The starting design is a 121-residue nanobody directed at an HTH MerR-type domain-containing protein from Actinomycetes. All structures and binding effects described here are computed and have not been measured.

Target: MCGYVSGVPPKYVPTGEAAREIGVGRATLARWWSDGLVKPALVTAGGHARWDVDDLKRQLAERPRASGG

Starting design: QVQLVETGGGLVQPGGSLRLSCAASGFTPGIVLMGWARQVPGKGLEWVSYIFISGSASYQDSVKGRFTISRDNAKSTVYLQMNSLKPEDTAVYYCATLSYDEAVGTLIASWGQGTQVTVSS

In silico complex, binder last:
């Protein structure tokens, strides 16, 4: 029942809602997932991605890094 | 090709404030986010704050409540208002963008040259 140790329960949203939160099209975010550029929080048995928007933002924020080479 | 120019760095006492500006010029299709990373002495490069094309902002935990990112809709300019500055905020701050190149199918980062922020008595 109370399996959470942290305070805030995760919110998972469909791809369209996640895309809107960051300002891209649904098809664009779906393509990013298909191409391995980002990962959803989970994928349902029917193959539908569910996103934690804060995690998605973190993934994108981590990409602009100076390359050490 | 995008060029990023940072301004607003400097020397400030603990508890003080600075406002960083970053202007993007050149061709910038597909911008997803703009924002700031910093190189802290003795540590690697770490992200600080980004604002997404939607207007949604993200912040590193250590700066939440003290730093505010914003964007000028009429120009590709992003600002970082830095309040309640601490010595541990001392770093070179880099403006960065992340863009989606649809033709190649990849996300591309672009970086400015950096501006020094020093927080010291």
């Amino acid at each position: 029942m109370c399996g959470y140790v942290s305070g805030v329960p995760p919110k998972y949203v469909p791809t369209g809602e996640a895309a809107r939160e960051i300002g891209v099209g649904r098809a664009t975010l779906a393509r990013w997932w298909s191409d391995g550029l980002v990962k959803p929080a989970l994928v349902t048995a029917g193959g539908h991605a569910r996103w934690d928007v804060d995690d998605l933002k973190r993934q994108l924020a981590e990409r602009p890094r100076a390359s050490g080479g | 090709q995008v060029q990023l120019v940072e301004t607003g760095g400097g020397l400030v006492q603990p508890g003080g404030s600075l406002r960083l500006s970053c202007a993007a010029s050149g061709f910038t299709p597909g911008i997803v986010l703009m924002g700031w990373a910093r190189q802290v002495p003795g540590k690697g490069l770490e992200w600080v704050s980004y604002i997404f094309i939607s207007g949604s902002a993200s912040y590193q935990d250590s700066v939440k409540g003290r730093f505010t990112i914003s964007r000028d809709n009429a120009k590709s300019t992003v600002y970082l208002q830095m309040n309640s500055l601490k010595p541990e905020d001392t770093a070179v701050y880099y403006c960065a963008t992340l863009s989606y190149d649809e033709a190649v199918g990849t996300l591309i980062a672009s970086w400015g040259q950096g501006t020094q922020v020093t927080v010291s008595s």

Numbering is sequential along each chain, without an antibody scheme. The binder's CDR2 lies against target residues Glu21 to Gly23 and the helix bearing Lys57, Leu60 and Ala61. CDR1 and CDR3 meet target Trp32 and Leu60, while CDR3 and the framework cover target Arg63 to Arg65. The baseline is the best design so far, and all replacements are in the binder.

## I53K and L107F

Predicted binding for I53K/L107F versus the starting baseline is far better. In CDR3, Phe107 keeps leucine's contacts with target Trp32, Leu37 and Arg63 and also reaches Leu60, plausibly filling this largely hydrophobic patch more completely. In CDR2, Lys53 stays against target Gly23 and adds a backbone hydrogen bond to Ile22. Both replacements carry forward, though their shares of the gain are unresolved.

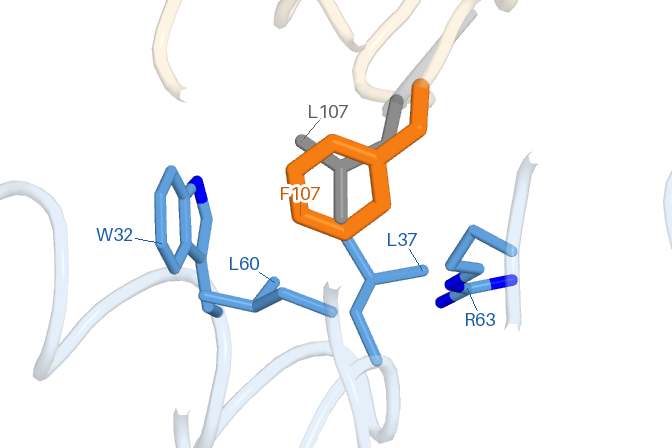
L107F with target Trp32, Leu37, Leu60 and Arg63, showing the old side chain in gray, the new in orange and the target in blue. Throughout, dashed lines are the polar contacts of just the one model drawn; only those that persist from model to model count as bonds in the text.

## S58L and V104T

For S58L/V104T, the computed result is a gain in binding over the baseline. Binder Ser58 only grazes target Lys57, whereas leucine rests against Lys57 and Arg58, probably using their nonpolar stems. Binder position 104 makes no persistent contact with either side chain, so the contacts point to Leu58. Both replacements are retained.

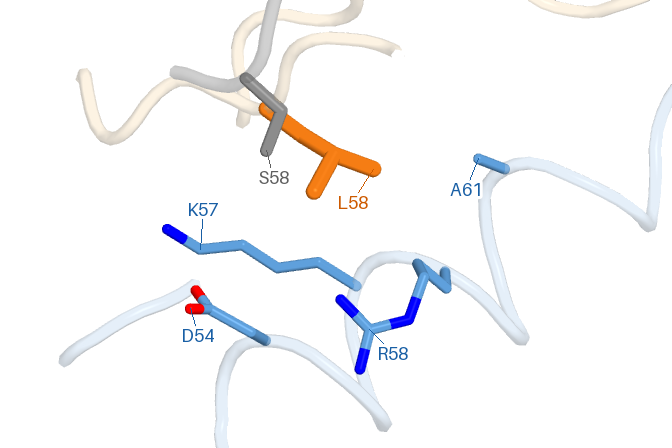
S58L with target Asp54, Lys57, Arg58 and Ala61.

## L33V and S56A

L33V/S56A is predicted to hurt binding greatly. In CDR1, the shorter Val33 scarcely reaches target Leu60, and in CDR2, Ala56 lacks the hydroxyl that bonded to target Lys57. Either loss could matter, and the baseline stands.

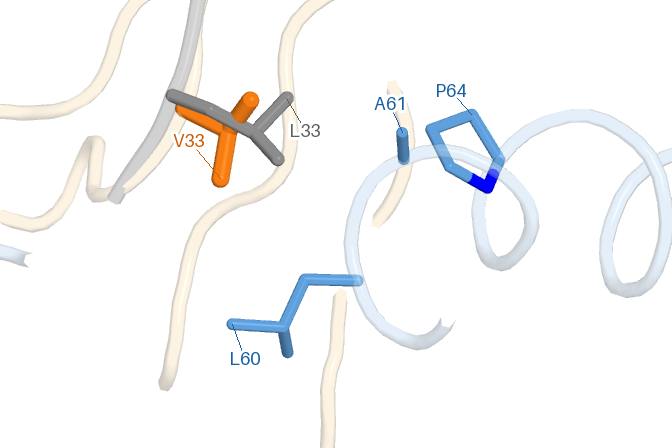
L33V with target Leu60, Ala61 and Pro64.

## A57Q and L58E

Against the baseline, A57Q/L58E loses on predicted binding. Binder Gln57 preserves the backbone hydrogen bond to target Lys57. Binder Glu58 forms salt bridges with target Lys57 and Arg58, but also approaches Asp54, whose like charge may offset them. Hydrogen bonds from CDR3 to target Arg31 disappear too.

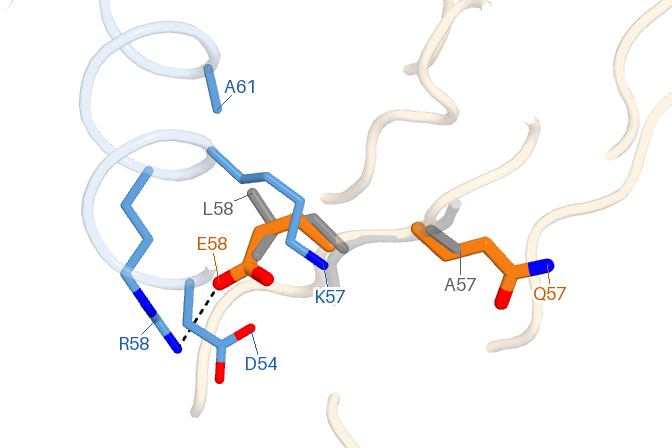
L58E and A57Q with target Asp54, Lys57, Arg58 and Ala61.

## S54G and F107L

Introduced into the baseline, S54G/F107L produces a modelled loss in binding. Binder Gly54 keeps the backbone bond to target Ile22 but gives up serine's packing there and its hydrogen bond to the Glu21 backbone. Binder Leu107 falls short of target Leu60, so both ends of the interface lose contact.

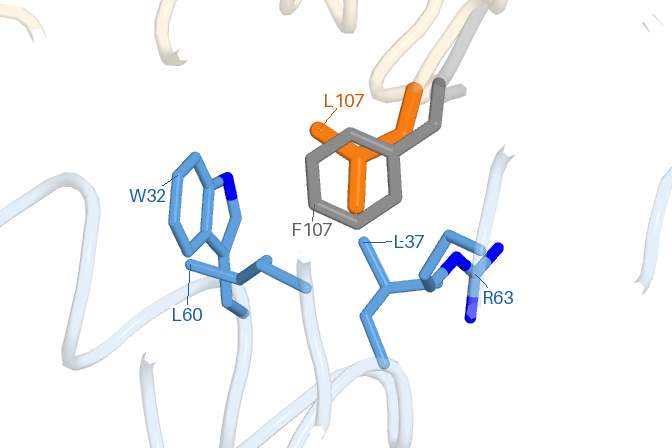
F107L with target Trp32, Leu37, Leu60 and Arg63.

## L58E and F107Y

Predicted binding for L58E/F107Y is far worse than for the baseline. No reliable pose emerges, so contacts cannot explain the result. The glutamate may again be repelled by target Asp54, and the tyrosine hydroxyl may suit the hydrophobic patch poorly.

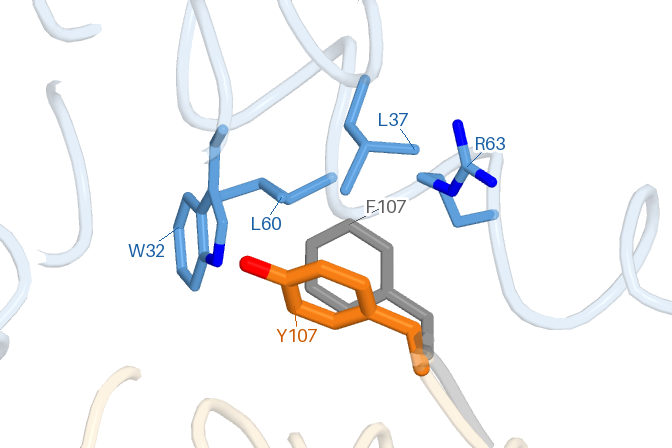
F107Y laid onto the earlier design's pose, with target Trp32, Leu37, Leu60 and Arg63.

## K53I and F107L

For K53I/F107L, which restores two starting residues, the computed result is a loss in binding. Binder Leu107 again misses target Leu60, and binder residues 53 and 54 lose their backbone bonds to target Ile22. This supports the Lys53/Phe107 pair without separating its members.

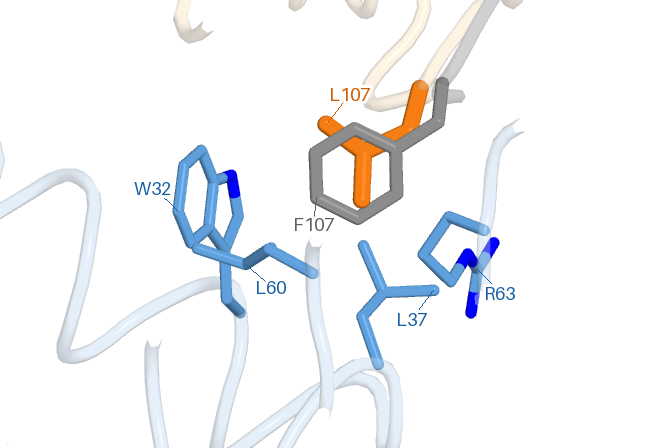
F107L with target Trp32, Leu37, Leu60 and Arg63.

## S56P and L58A

S56P/L58A hurts predicted binding severely. Binder Pro56 touches target Lys57 but cannot supply serine's hydrogen bond, and binder Ala58 has no lasting contact with the target. Lys53 also loses its bond to target Ile22, suggesting a wider loosening of CDR2.

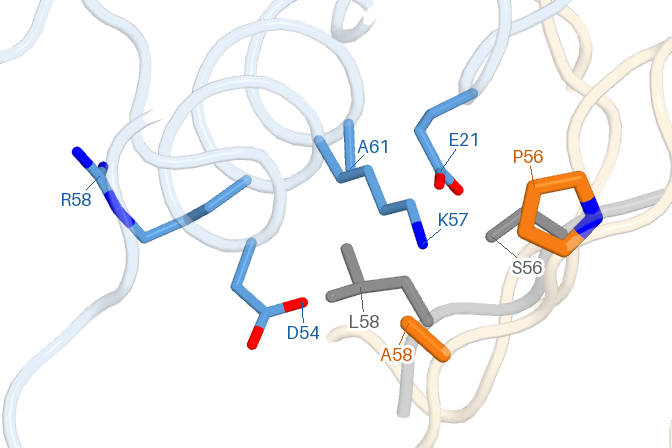
S56P and L58A with target Glu21, Asp54, Lys57, Arg58 and Ala61.

## A57T and A109S

Against the baseline, A57T/A109S wins on predicted binding. The replaced residues keep their contacts: binder Thr57 bonds through its backbone to target Lys57, and Ser109 in CDR3 rests on target Pro64. Binder Ser56 gains a hydrogen bond to the target's Glu21 backbone, so the benefit may be indirect. This variant becomes the baseline.

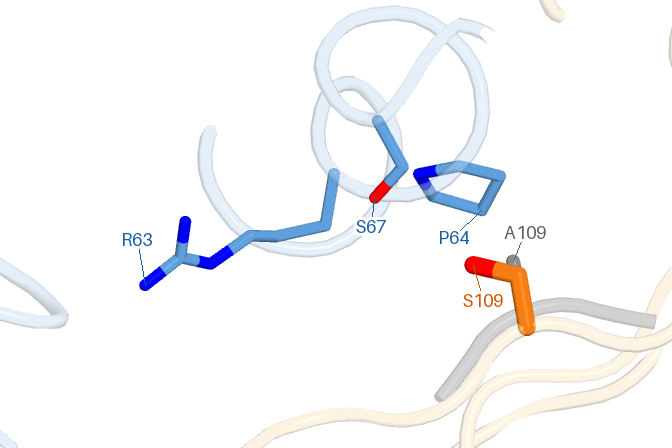
A109S with target Arg63, Pro64 and Ser67.

## S54R and S109I

Introducing S54R/S109I produces a large computed loss in binding. Binder Arg54 touches target Gly23 but forfeits the hydrogen bonds to Glu21 and Ile22, and neighbouring Lys53 loses its backbone bond too. Binder Ile109 still meets target Pro64, so poor fit at position 54 is the more visible explanation.

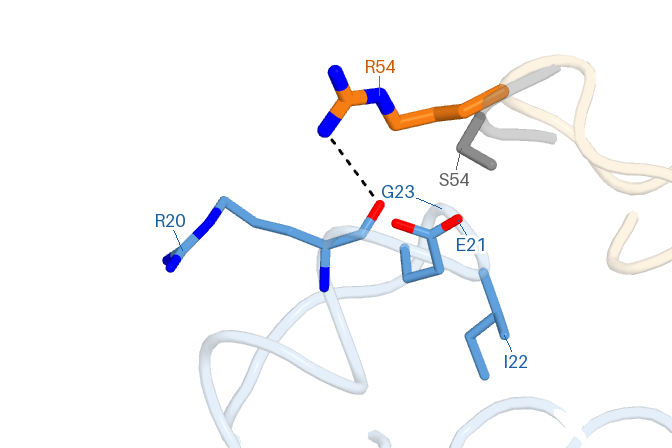
S54R with target Arg20, Glu21, Ile22 and Gly23.

## S56T and Y100W

Predicted binding for S56T/Y100W is about equivalent to the baseline, which stays in place. Binder Thr56 keeps the hydrogen bond to target Lys57 but not that to Glu21. In CDR3, Trp100 retains tyrosine's packing on target Thr28 and Trp32, and trades its hydrogen bond to Arg31 for packing on Arg31 and Leu37. Both replacements may be tolerated, or their effects may cancel.

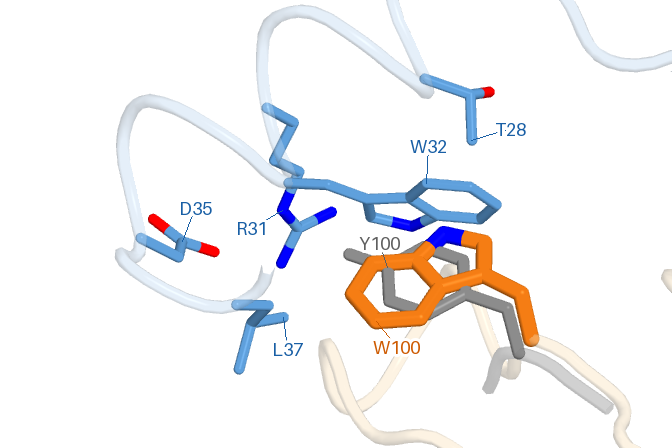
Y100W with target Thr28, Arg31, Trp32, Asp35 and Leu37.

## Y100I and S109T

For Y100I/S109T, the modelled result is a loss in binding relative to the baseline. Binder Ile100 holds on to target Trp32 but loses Thr28 and the hydrogen bond to Arg31, while Thr109 still contacts target Pro64. A large aromatic ring seems to span this helix better than a branched aliphatic chain.

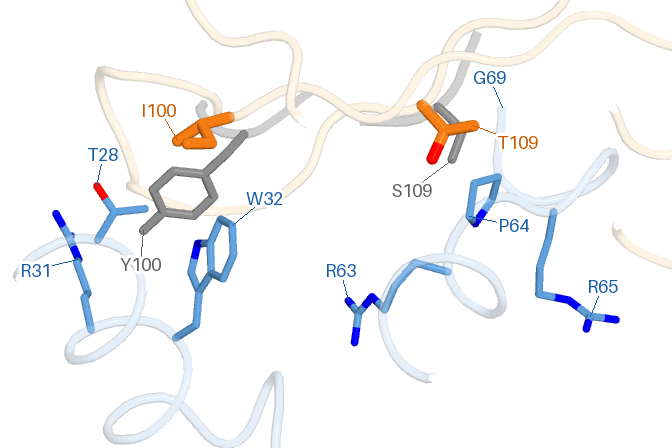
Y100I and S109T with target Thr28, Arg31, Trp32, Arg63, Pro64 and Arg65.

## F52I and E102I

F52I/E102I is predicted to hurt binding greatly. In CDR2, Ile52 keeps target Ile22 and Lys57 but loses the ring's contact with Leu60. In CDR3, Ile102 leans on target Arg31 instead of bonding to it through the backbone. The pose shifts and binder Lys53 detaches, suggesting that one or both original residues help seat the nanobody.

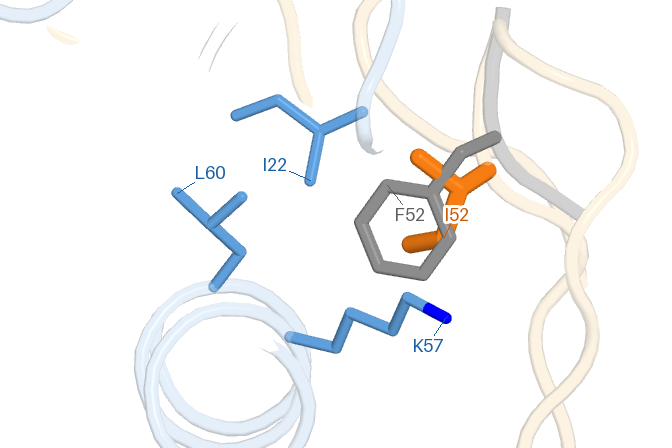
F52I with target Ile22, Lys57 and Leu60.

## V32W and L58W

Against the baseline, V32W/L58W loses heavily on predicted binding. It yields no dependable pose, leaving the cause uncertain. Tryptophan may be too bulky where CDR1's valine met target Trp32, where CDR2's leucine met target Lys57 and Arg58, or at both sites.

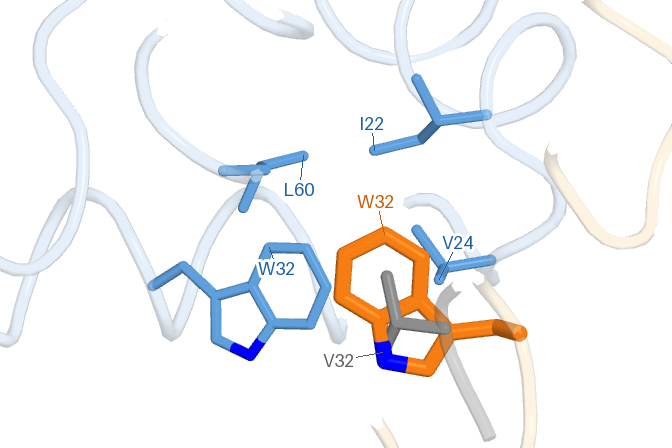
V32W with target Ile22, Val24, Trp32 and Leu60.

## S54V and E102T

Introduced into the baseline, S54V/E102T lowers predicted binding. Binder Thr102 preserves the backbone bond to target Arg31. Binder Val54 contacts target Ile22 and Gly23, but serine's hydrogen bonds vanish, as does that of Lys53. Nonpolar contact appears a poor substitute here.

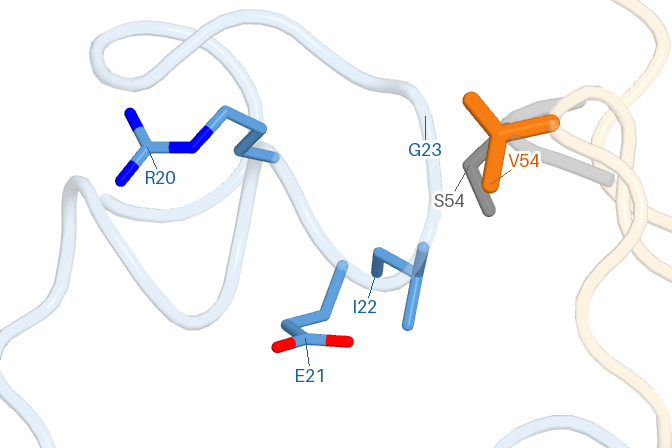
S54V with target Arg20, Glu21, Ile22 and Gly23.

## S54L and Y100V

Predicted binding for S54L/Y100V is far worse than for the baseline. Binder Leu54 touches target Glu21 without hydrogen bonding, and Val100 keeps only target Trp32. Binder Val32 and Phe52 lose contact with target Trp32 and Ile22, respectively, and new CDR3 backbone bonds apparently fail to compensate.

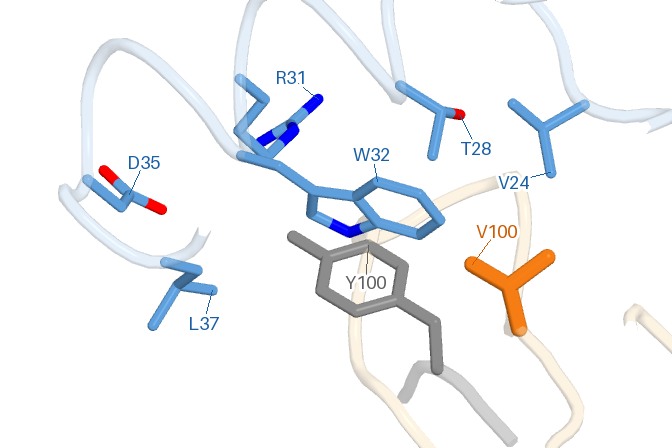
Y100V with target Thr28, Arg31, Trp32 and Leu37.

## What the target favors

The best design carries I53K, A57T, S58L, V104T, L107F and A109S. Its modelled interface is confident, and its predicted binding is far better than at the start.

Final design: QVQLVETGGGLVQPGGSLRLSCAASGFTPGIVLMGWARQVPGKGLEWVSYIFKSGSTLYQDSVKGRFTISRDNAKSTVYLQMNSLKPEDTAVYYCATLSYDEATGTFISSWGQGTQVTVSS

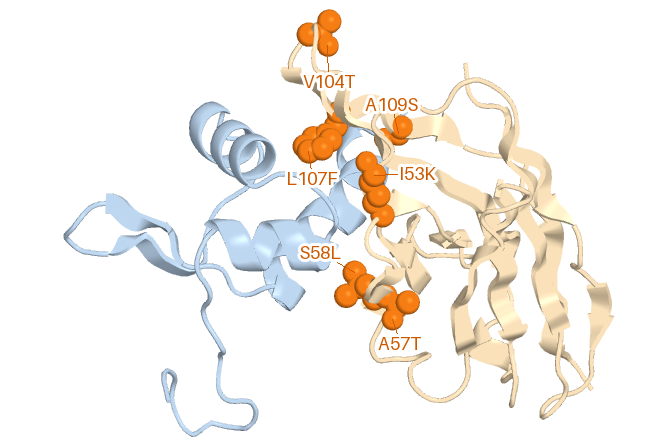
The whole final complex, with the target in pale blue, the binder in pale orange and side chains that differ from the start as orange spheres.

Because replacements come in pairs, individual preferences are inferences. The predictions favor hydrophobic coverage of target Leu60 and Trp32 by binder Val32, Leu33, Phe52, Leu98 and Phe107, with a large aromatic at binder position 100 reaching target Thr28 and Arg31. Along target Glu21 to Gly23 and Lys57, they favor hydrogen bonding by CDR2: Lys53 through its backbone, serine at 54, and serine or possibly threonine at 56. Leucine at binder position 58 suits target Lys57 and Arg58, and a small residue at 109 suits target Pro64.

The predictions argue against replacing binder Ser54, removing the hydroxyl at 56, or shrinking the side chains at 33, 52, 100 and 107. They also disfavor variants with tryptophan at 32, tyrosine at 107, or alanine, tryptophan or glutamate at 58, even where that glutamate forms salt bridges.